The target is a CHAD domain-containing protein from Hymenobacter.

Target sequence: MNEFSLLIQDWEADIQLLKKHLRHLASQVSAPQALAKRRHLQRKLHQARQAQVMLRNLSLVHPSALSLAA

Starting minibinder sequence: SDEEKLEELEILILIAKRMAKRLKESKNPDETRKLIIDLLQAIAINLKKISEEEDDDEEIEELMEEVYEVAEAVA

Predicted starting complex, target first:
């Protein structure tokens, strides 16, 4: 398994934990601090998914190619 | 947008940090170090470009500090 695949697996583990925490928060009544925590975890989940996309692209191309979309 | 670009650069820094943490376990540490450094250089160039357009942005300064910390760690 190459290094990029290991990193993708690391982020997959994070994604599963974030999903678990979000399910737990969804079972709580909407308290103000639960809402803020939910938004924080949703942002982290988005970042983890984007990191996996970037890593999959990186495994196909050189790191300098990561700036082509911008 | 600059906001979307900053988010992308922040994610690239997270990738560089995890690559740096795994550097000791790499089959080819010299190749991995070169990849990390190339990535950090691209991040720094883009942060500097945004910084020239936005004065006194604390987020940009924080991201630049993270870039230097990773660069020092892999040097």
């Amino acid at each position: 398994m190459n290094e990029f695949s290991l990193l993708i697996q690391d982020w997959e583990a994070d994604i599963q934990l974030l999903k678990k925490h979000l399910r737990h928060l969804a079972s709580q009544v909407s308290a103000p601090q639960a809402l803020a925590k939910r938004r924080h975890l949703q942002r982290k989940l988005h970042q983890a998914r984007q990191a996996q996309v970037m890593l999959r692209n990186l495994s196909l191309v050189h790191p300098s190619a990561l700036s082509l979309a911008a | 947008s600059d906001e979307e670009k900053l988010e992308e650069l922040e994610i690239l820094i997270l990738i560089a940090k995890r690559m740096a943490k795994r550097l000791k376990e790499s089959k080819n540490p010299d190749e991995t170090r070169k990849l990390i450094i190339d990535l950090l250089q691209a991040i720094a160039i883009n942060l500097k470009k945004i910084s020239e357009e936005e004065d006194d942005d604390e987020e940009i300064e924080e991201l630049m500090e993270e870039v230097y910390e990773v660069a020092e760690a892999v040097a």

All structures and binding effects described here are computed predictions, not laboratory measurements.

## Candidate 1: position 11

Histidine in place of Ile11 is predicted to be very harmful. In the template, the best design so far, this isoleucine on the binder's first helix lies against target Gln47, Gln50, Ala51 and Met54. Histidine yields no reliable binding arrangement, perhaps because its polar ring fits this snug site poorly.

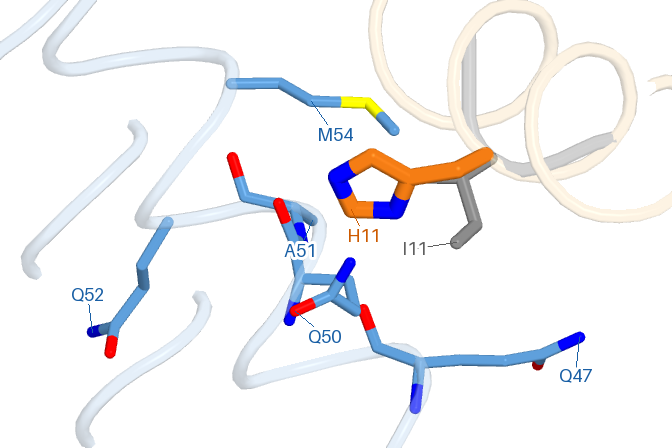
Histidine in place of Ile11, overlaid on the template's pose near target Gln47, Gln50, Ala51 and Met54, with the old side chain gray, the new orange and target residues blue. Each close-up shows one of several predicted models, with close polar atoms joined by dashes; the discussion ignores those that don't recur across predictions.

## Candidate 2: positions 8, 26 and 27

Phenylalanine in place of Glu8, glutamate in place of Ser26 and isoleucine in place of Lys27 are together predicted to be harmful. Phe8 still touches target Met54. In the binder's loop, Ser26's hydrogen bond to target Glu3 gives way to a nearby negative charge, and Ile27 makes no lasting contact. Repulsion is a plausible cause, though untested alone.

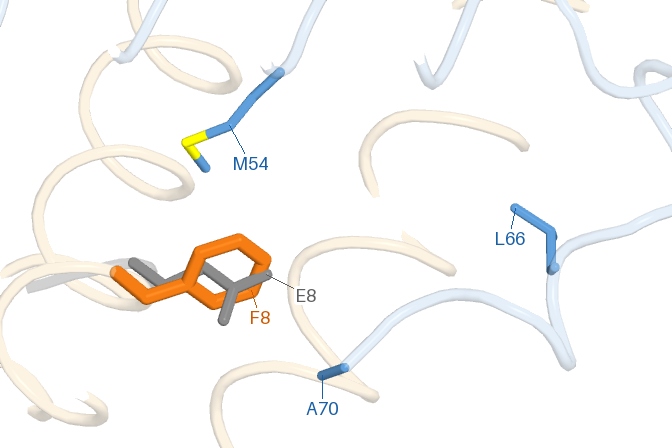
Phenylalanine in place of Glu8, with target Met54, Leu66 and Ala70.

## Candidate 3: position 5

Aspartate in place of Lys5 is predicted to be harmless. Neither side chain holds a steady contact with the target, which probably explains why reversing the charge is tolerated. With nothing gained, the template keeps lysine.

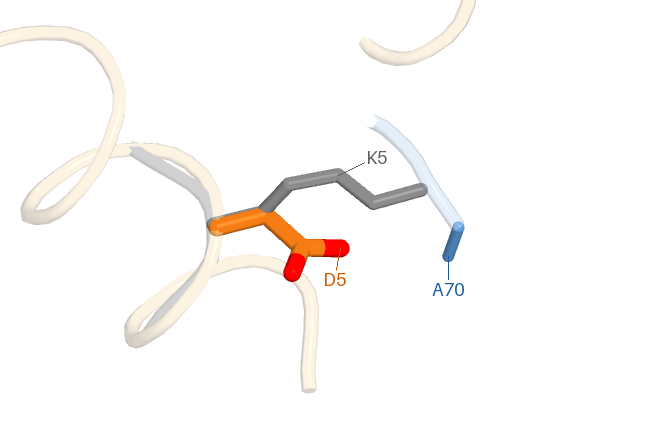
Aspartate in place of Lys5, with target Ala70.

## Candidate 4: positions 19, 22 and 35

This candidate has glutamate in place of Met19, phenylalanine in place of Arg22 and glutamate in place of Leu35, a combination predicted to be very harmful. Arg22's salt bridge to target Asp10 disappears, although binder Arg18 picks one up. Both new glutamates sit near target Glu3, and Leu35's contact with target Pro63 is lost. Added negative charge likely suits this acidic region badly.

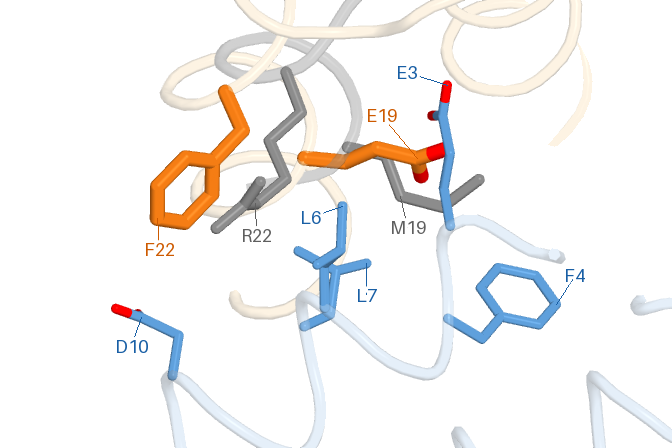
Phenylalanine in place of Arg22 and glutamate in place of Met19, with target Glu3, Phe4, Leu7 and Asp10.

## Candidate 5: positions 7, 43 and 58

Glycine in place of Glu7, valine in place of Ile43 and serine in place of Glu58 are jointly predicted to be harmless. Glycine gives up a hydrogen bond to target His46, which therefore seems dispensable. The other two positions have no stable target contact before or after. The template stays unchanged.

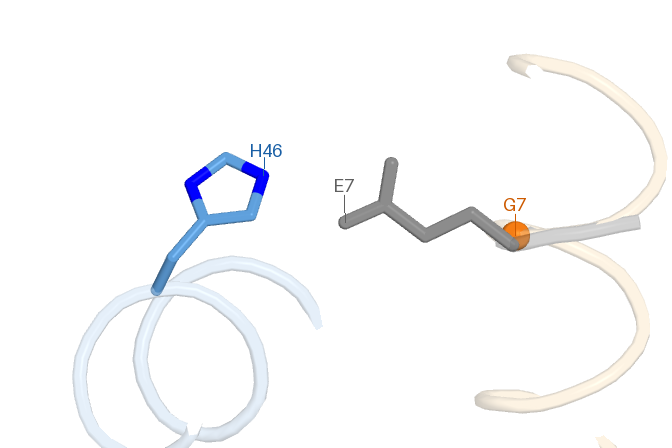
Glycine in place of Glu7, with target His46.

## Candidate 6: positions 10, 18 and 22

With phenylalanine in place of Glu10, tyrosine in place of Arg18 and serine in place of Arg22, the effect is predicted to be very harmful. No dependable complex emerges. The template's Glu10 only grazes the target, but Arg18 and Arg22 pair with target Asp14 and Asp10, respectively. Removing both positive charges is the likeliest explanation.

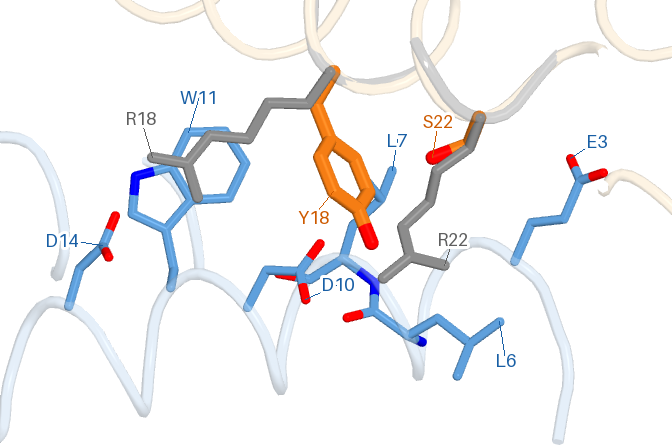
Tyrosine in place of Arg18 and serine in place of Arg22, overlaid on the template's pose near target Asp10, Trp11 and Asp14.

## Candidate 7: positions 12, 15 and 35

Arginine in place of Leu12, histidine in place of Ile15 and phenylalanine in place of Leu35 form a set predicted to be very harmful. In the template, Leu12 meets target Met54, Ile15 nestles among target Trp11, Ala51, Met54 and Leu55, and Leu35 touches target Pro63. The candidate cannot be placed with confidence. Polar groups on this greasy surface may be responsible, but the three effects cannot be separated here.

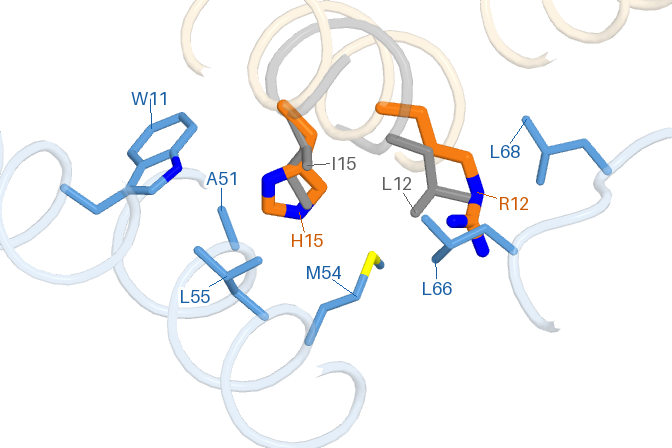
Histidine in place of Ile15 and arginine in place of Leu12, with target Trp11, Ala51, Met54 and Leu55.

## Candidate 8: position 11

Leucine in place of Ile11 is predicted to be harmful. It retains target Gln47, Gln50 and Met54, but both it and binder Ile15 lose touch with target Ala51, and the hydrogen bond to target His46 goes. Leucine is just as hydrophobic but branches farther from the backbone, so shape appears to matter.

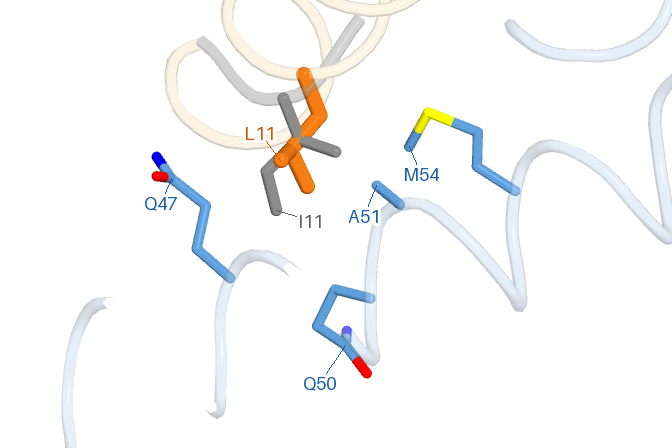
Leucine in place of Ile11, with target Gln47, Gln50, Ala51 and Met54.

## Candidate 9: position 8

Alanine in place of Glu8 is predicted to be harmless. Glutamate rests against target Met54, whereas alanine hardly reaches it, suggesting that this contact contributes little. The template retains glutamate.

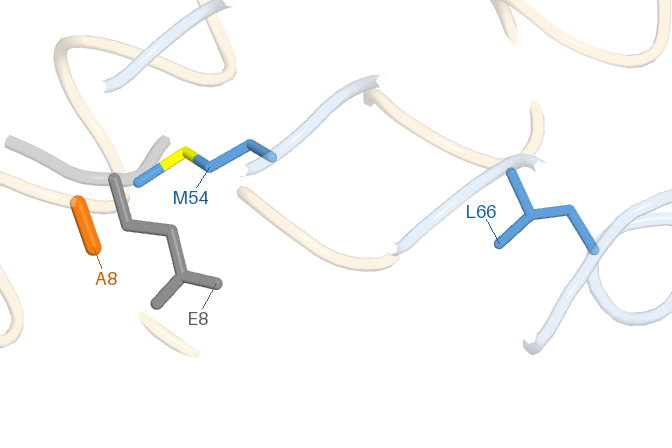
Alanine in place of Glu8, with target Met54 and Leu66.

## Candidate 10: position 18

Asparagine in place of Arg18 is predicted to be very harmful. The short, neutral side chain still touches target Trp11 but loses the salt bridge to target Asp14, and binder Leu14 slips off Trp11. This single substitution suggests that arginine's charge and reach are central to the interface.

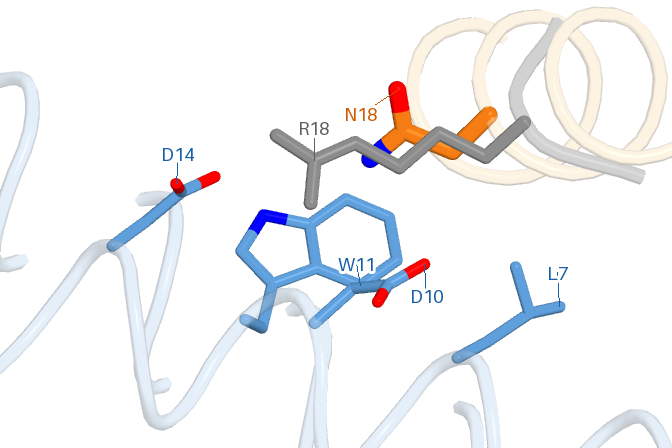
Asparagine in place of Arg18, with target Trp11 and Asp14.

## Candidate 11: position 15

Tryptophan in place of Ile15 is predicted to be very harmful. Isoleucine's fit among target Trp11, Ala51, Met54 and Leu55 gives way to no credible pose at all. Tryptophan is largely hydrophobic too, so its bulk is the probable obstacle.

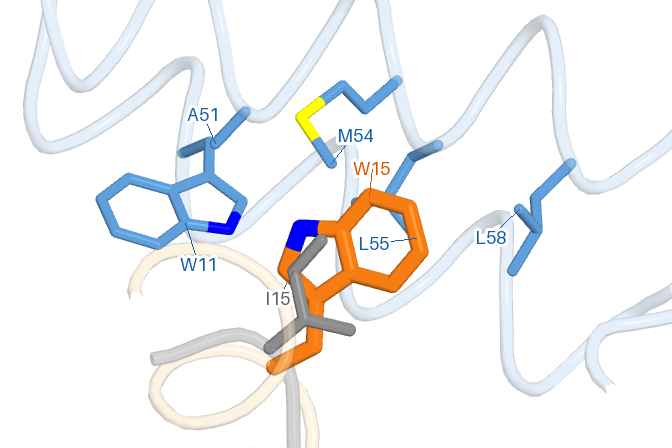
Tryptophan in place of Ile15, with target Trp11, Ala51, Met54 and Leu55.

## Candidate 12: positions 10, 15 and 22

Combining aspartate in place of Glu10, asparagine in place of Ile15 and lysine in place of Arg22 is predicted to be very harmful. The new aspartate loses a marginal contact with target Gln47, while Lys22 preserves the salt bridge to target Asp10. Asn15 hydrogen-bonds to target Trp11 and the backbone of target Ala51, but loses Met54. These bonds may not repay burying a polar group where isoleucine sat, though that substitution is not isolated.

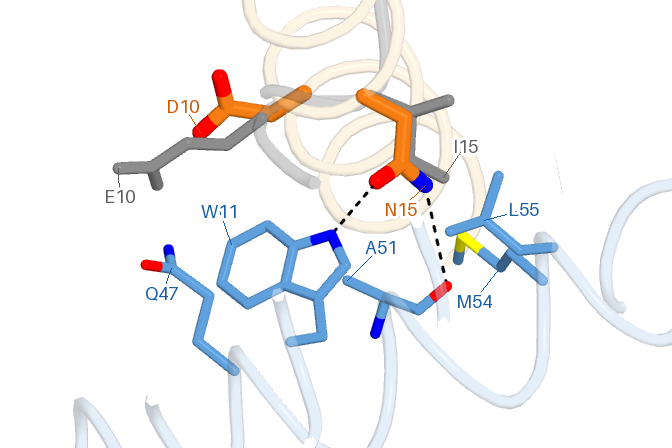
Asparagine in place of Ile15 and aspartate in place of Glu10, with target Trp11, Gln47, Ala51 and Leu55.

## Candidate 13: positions 12, 14 and 18

Methionine in place of Leu12, asparagine in place of Leu14 and valine in place of Arg18 are collectively predicted to be very harmful. No trustworthy pose results. The original residues cover target Met54 and Trp11, and Arg18 pairs with target Asp14. Given candidate 10, losing that arginine could be explanation enough.

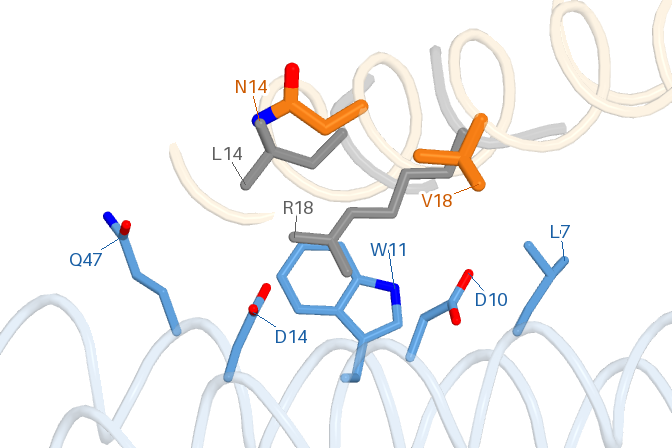
Valine in place of Arg18 and asparagine in place of Leu14, with target Trp11, Asp14 and Gln47.

## Candidate 14: position 35

Phenylalanine in place of Leu35 is predicted to be helpful. From the binder's second helix, leucine reaches target Pro63, while the larger ring also meets target Met1, Phe4 and Leu58, apparently filling spare hydrophobic space. Elsewhere, binder Lys5 gains contact with target Ala70, and binder Glu8 hydrogen-bonds to the backbone of target Ala69. Candidate 7 shares this substitution, so its trouble probably comes from the other two. This candidate becomes the template.

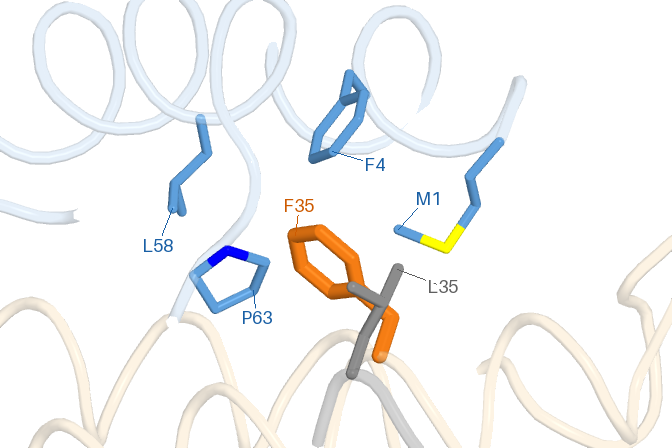
Phenylalanine in place of Leu35, with target Met1, Phe4, Leu58 and Pro63.

## Candidate 15: positions 11, 14 and 26

Valine in place of Ile11, glutamine in place of Leu14 and alanine in place of Ser26 are together predicted to be helpful. Valine, branched near the backbone like isoleucine, keeps target Gln50, Ala51 and Met54 and regains Gln47. Binder position 14 only brushes target Trp11 either way. Ala26 gives up the hydrogen bond to target Glu3, but binder Lys27 forms one through its backbone and also touches target Asn2. No single substitution can take the credit, and all three enter the template.

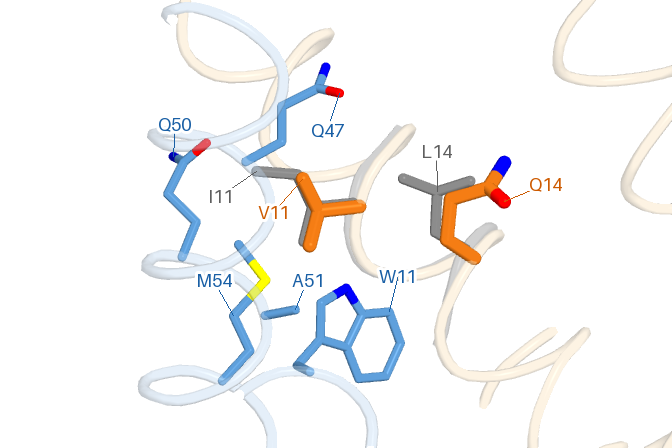
Valine in place of Ile11 and glutamine in place of Leu14, with target Trp11, Gln47, Gln50, Ala51 and Met54.

## Candidate 16: position 12

Methionine in place of Leu12 is predicted to be harmful. Both residues contact target Met54 and Leu66, so the local contacts do not explain the result. Binder Glu8 loses its hold on target Ala69, and binder Met19 leaves target Met1, hinting at a wider shift. The template keeps leucine.

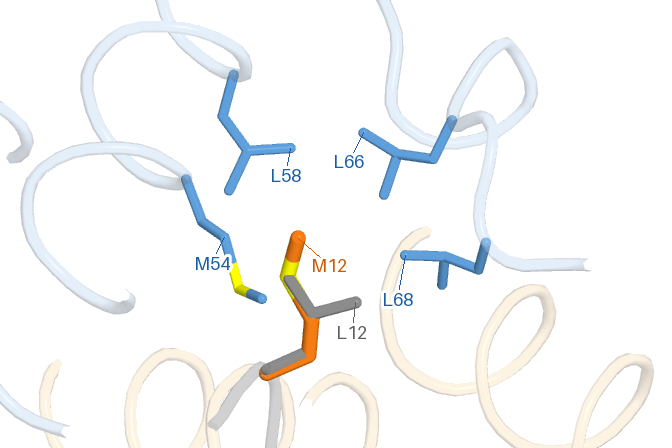
Methionine in place of Leu12, with target Met54, Leu58, Leu66 and Leu68.

## What the target wants

The best design is candidate 15, carrying Val11, Gln14, Ala26 and Phe35. Its modelled interface is confident, and it is predicted to be a large improvement on the start.

Final sequence: SDEEKLEELEVLIQIAKRMAKRLKEAKNPDETRKFIIDLLQAIAINLKKISEEEDDDEEIEELMEEVYEVAEAVA

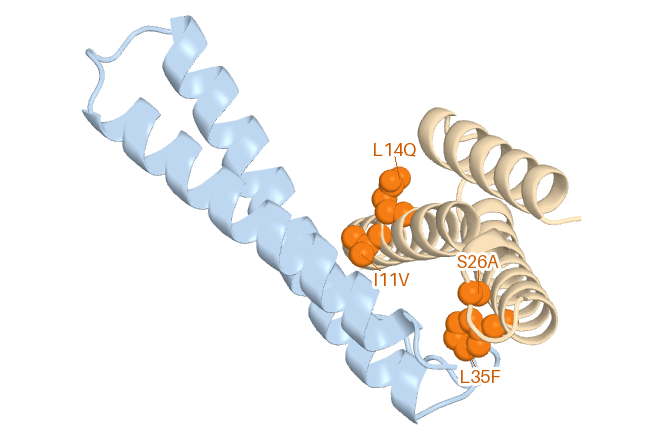
The final complex, with the target pale blue, the binder pale orange and side chains that differ from the start as orange spheres.

The predictions favor a closely fitted hydrophobic center on the binder's first helix. That means valine or isoleucine at position 11 against target Gln47, Gln50, Ala51 and Met54, leucine at 12 beside target Met54 and Leu66, and isoleucine at 15 among target Trp11, Ala51 and Leu55. On the second helix, they favor phenylalanine at 35, spanning target Met1, Phe4, Leu58 and Pro63.

Alongside this center, they favor arginine at binder position 18 for target Asp14 and, less certainly, a positive side chain at 22 for target Asp10. Binder positions 5, 7, 8, 43 and 58 appear more forgiving, at least in the starting design. The predictions argue against polar or oversized residues at binder positions 11 and 15, leucine at 11, methionine at 12 and, on evidence from combined substitutions only, negative charge near target Glu3.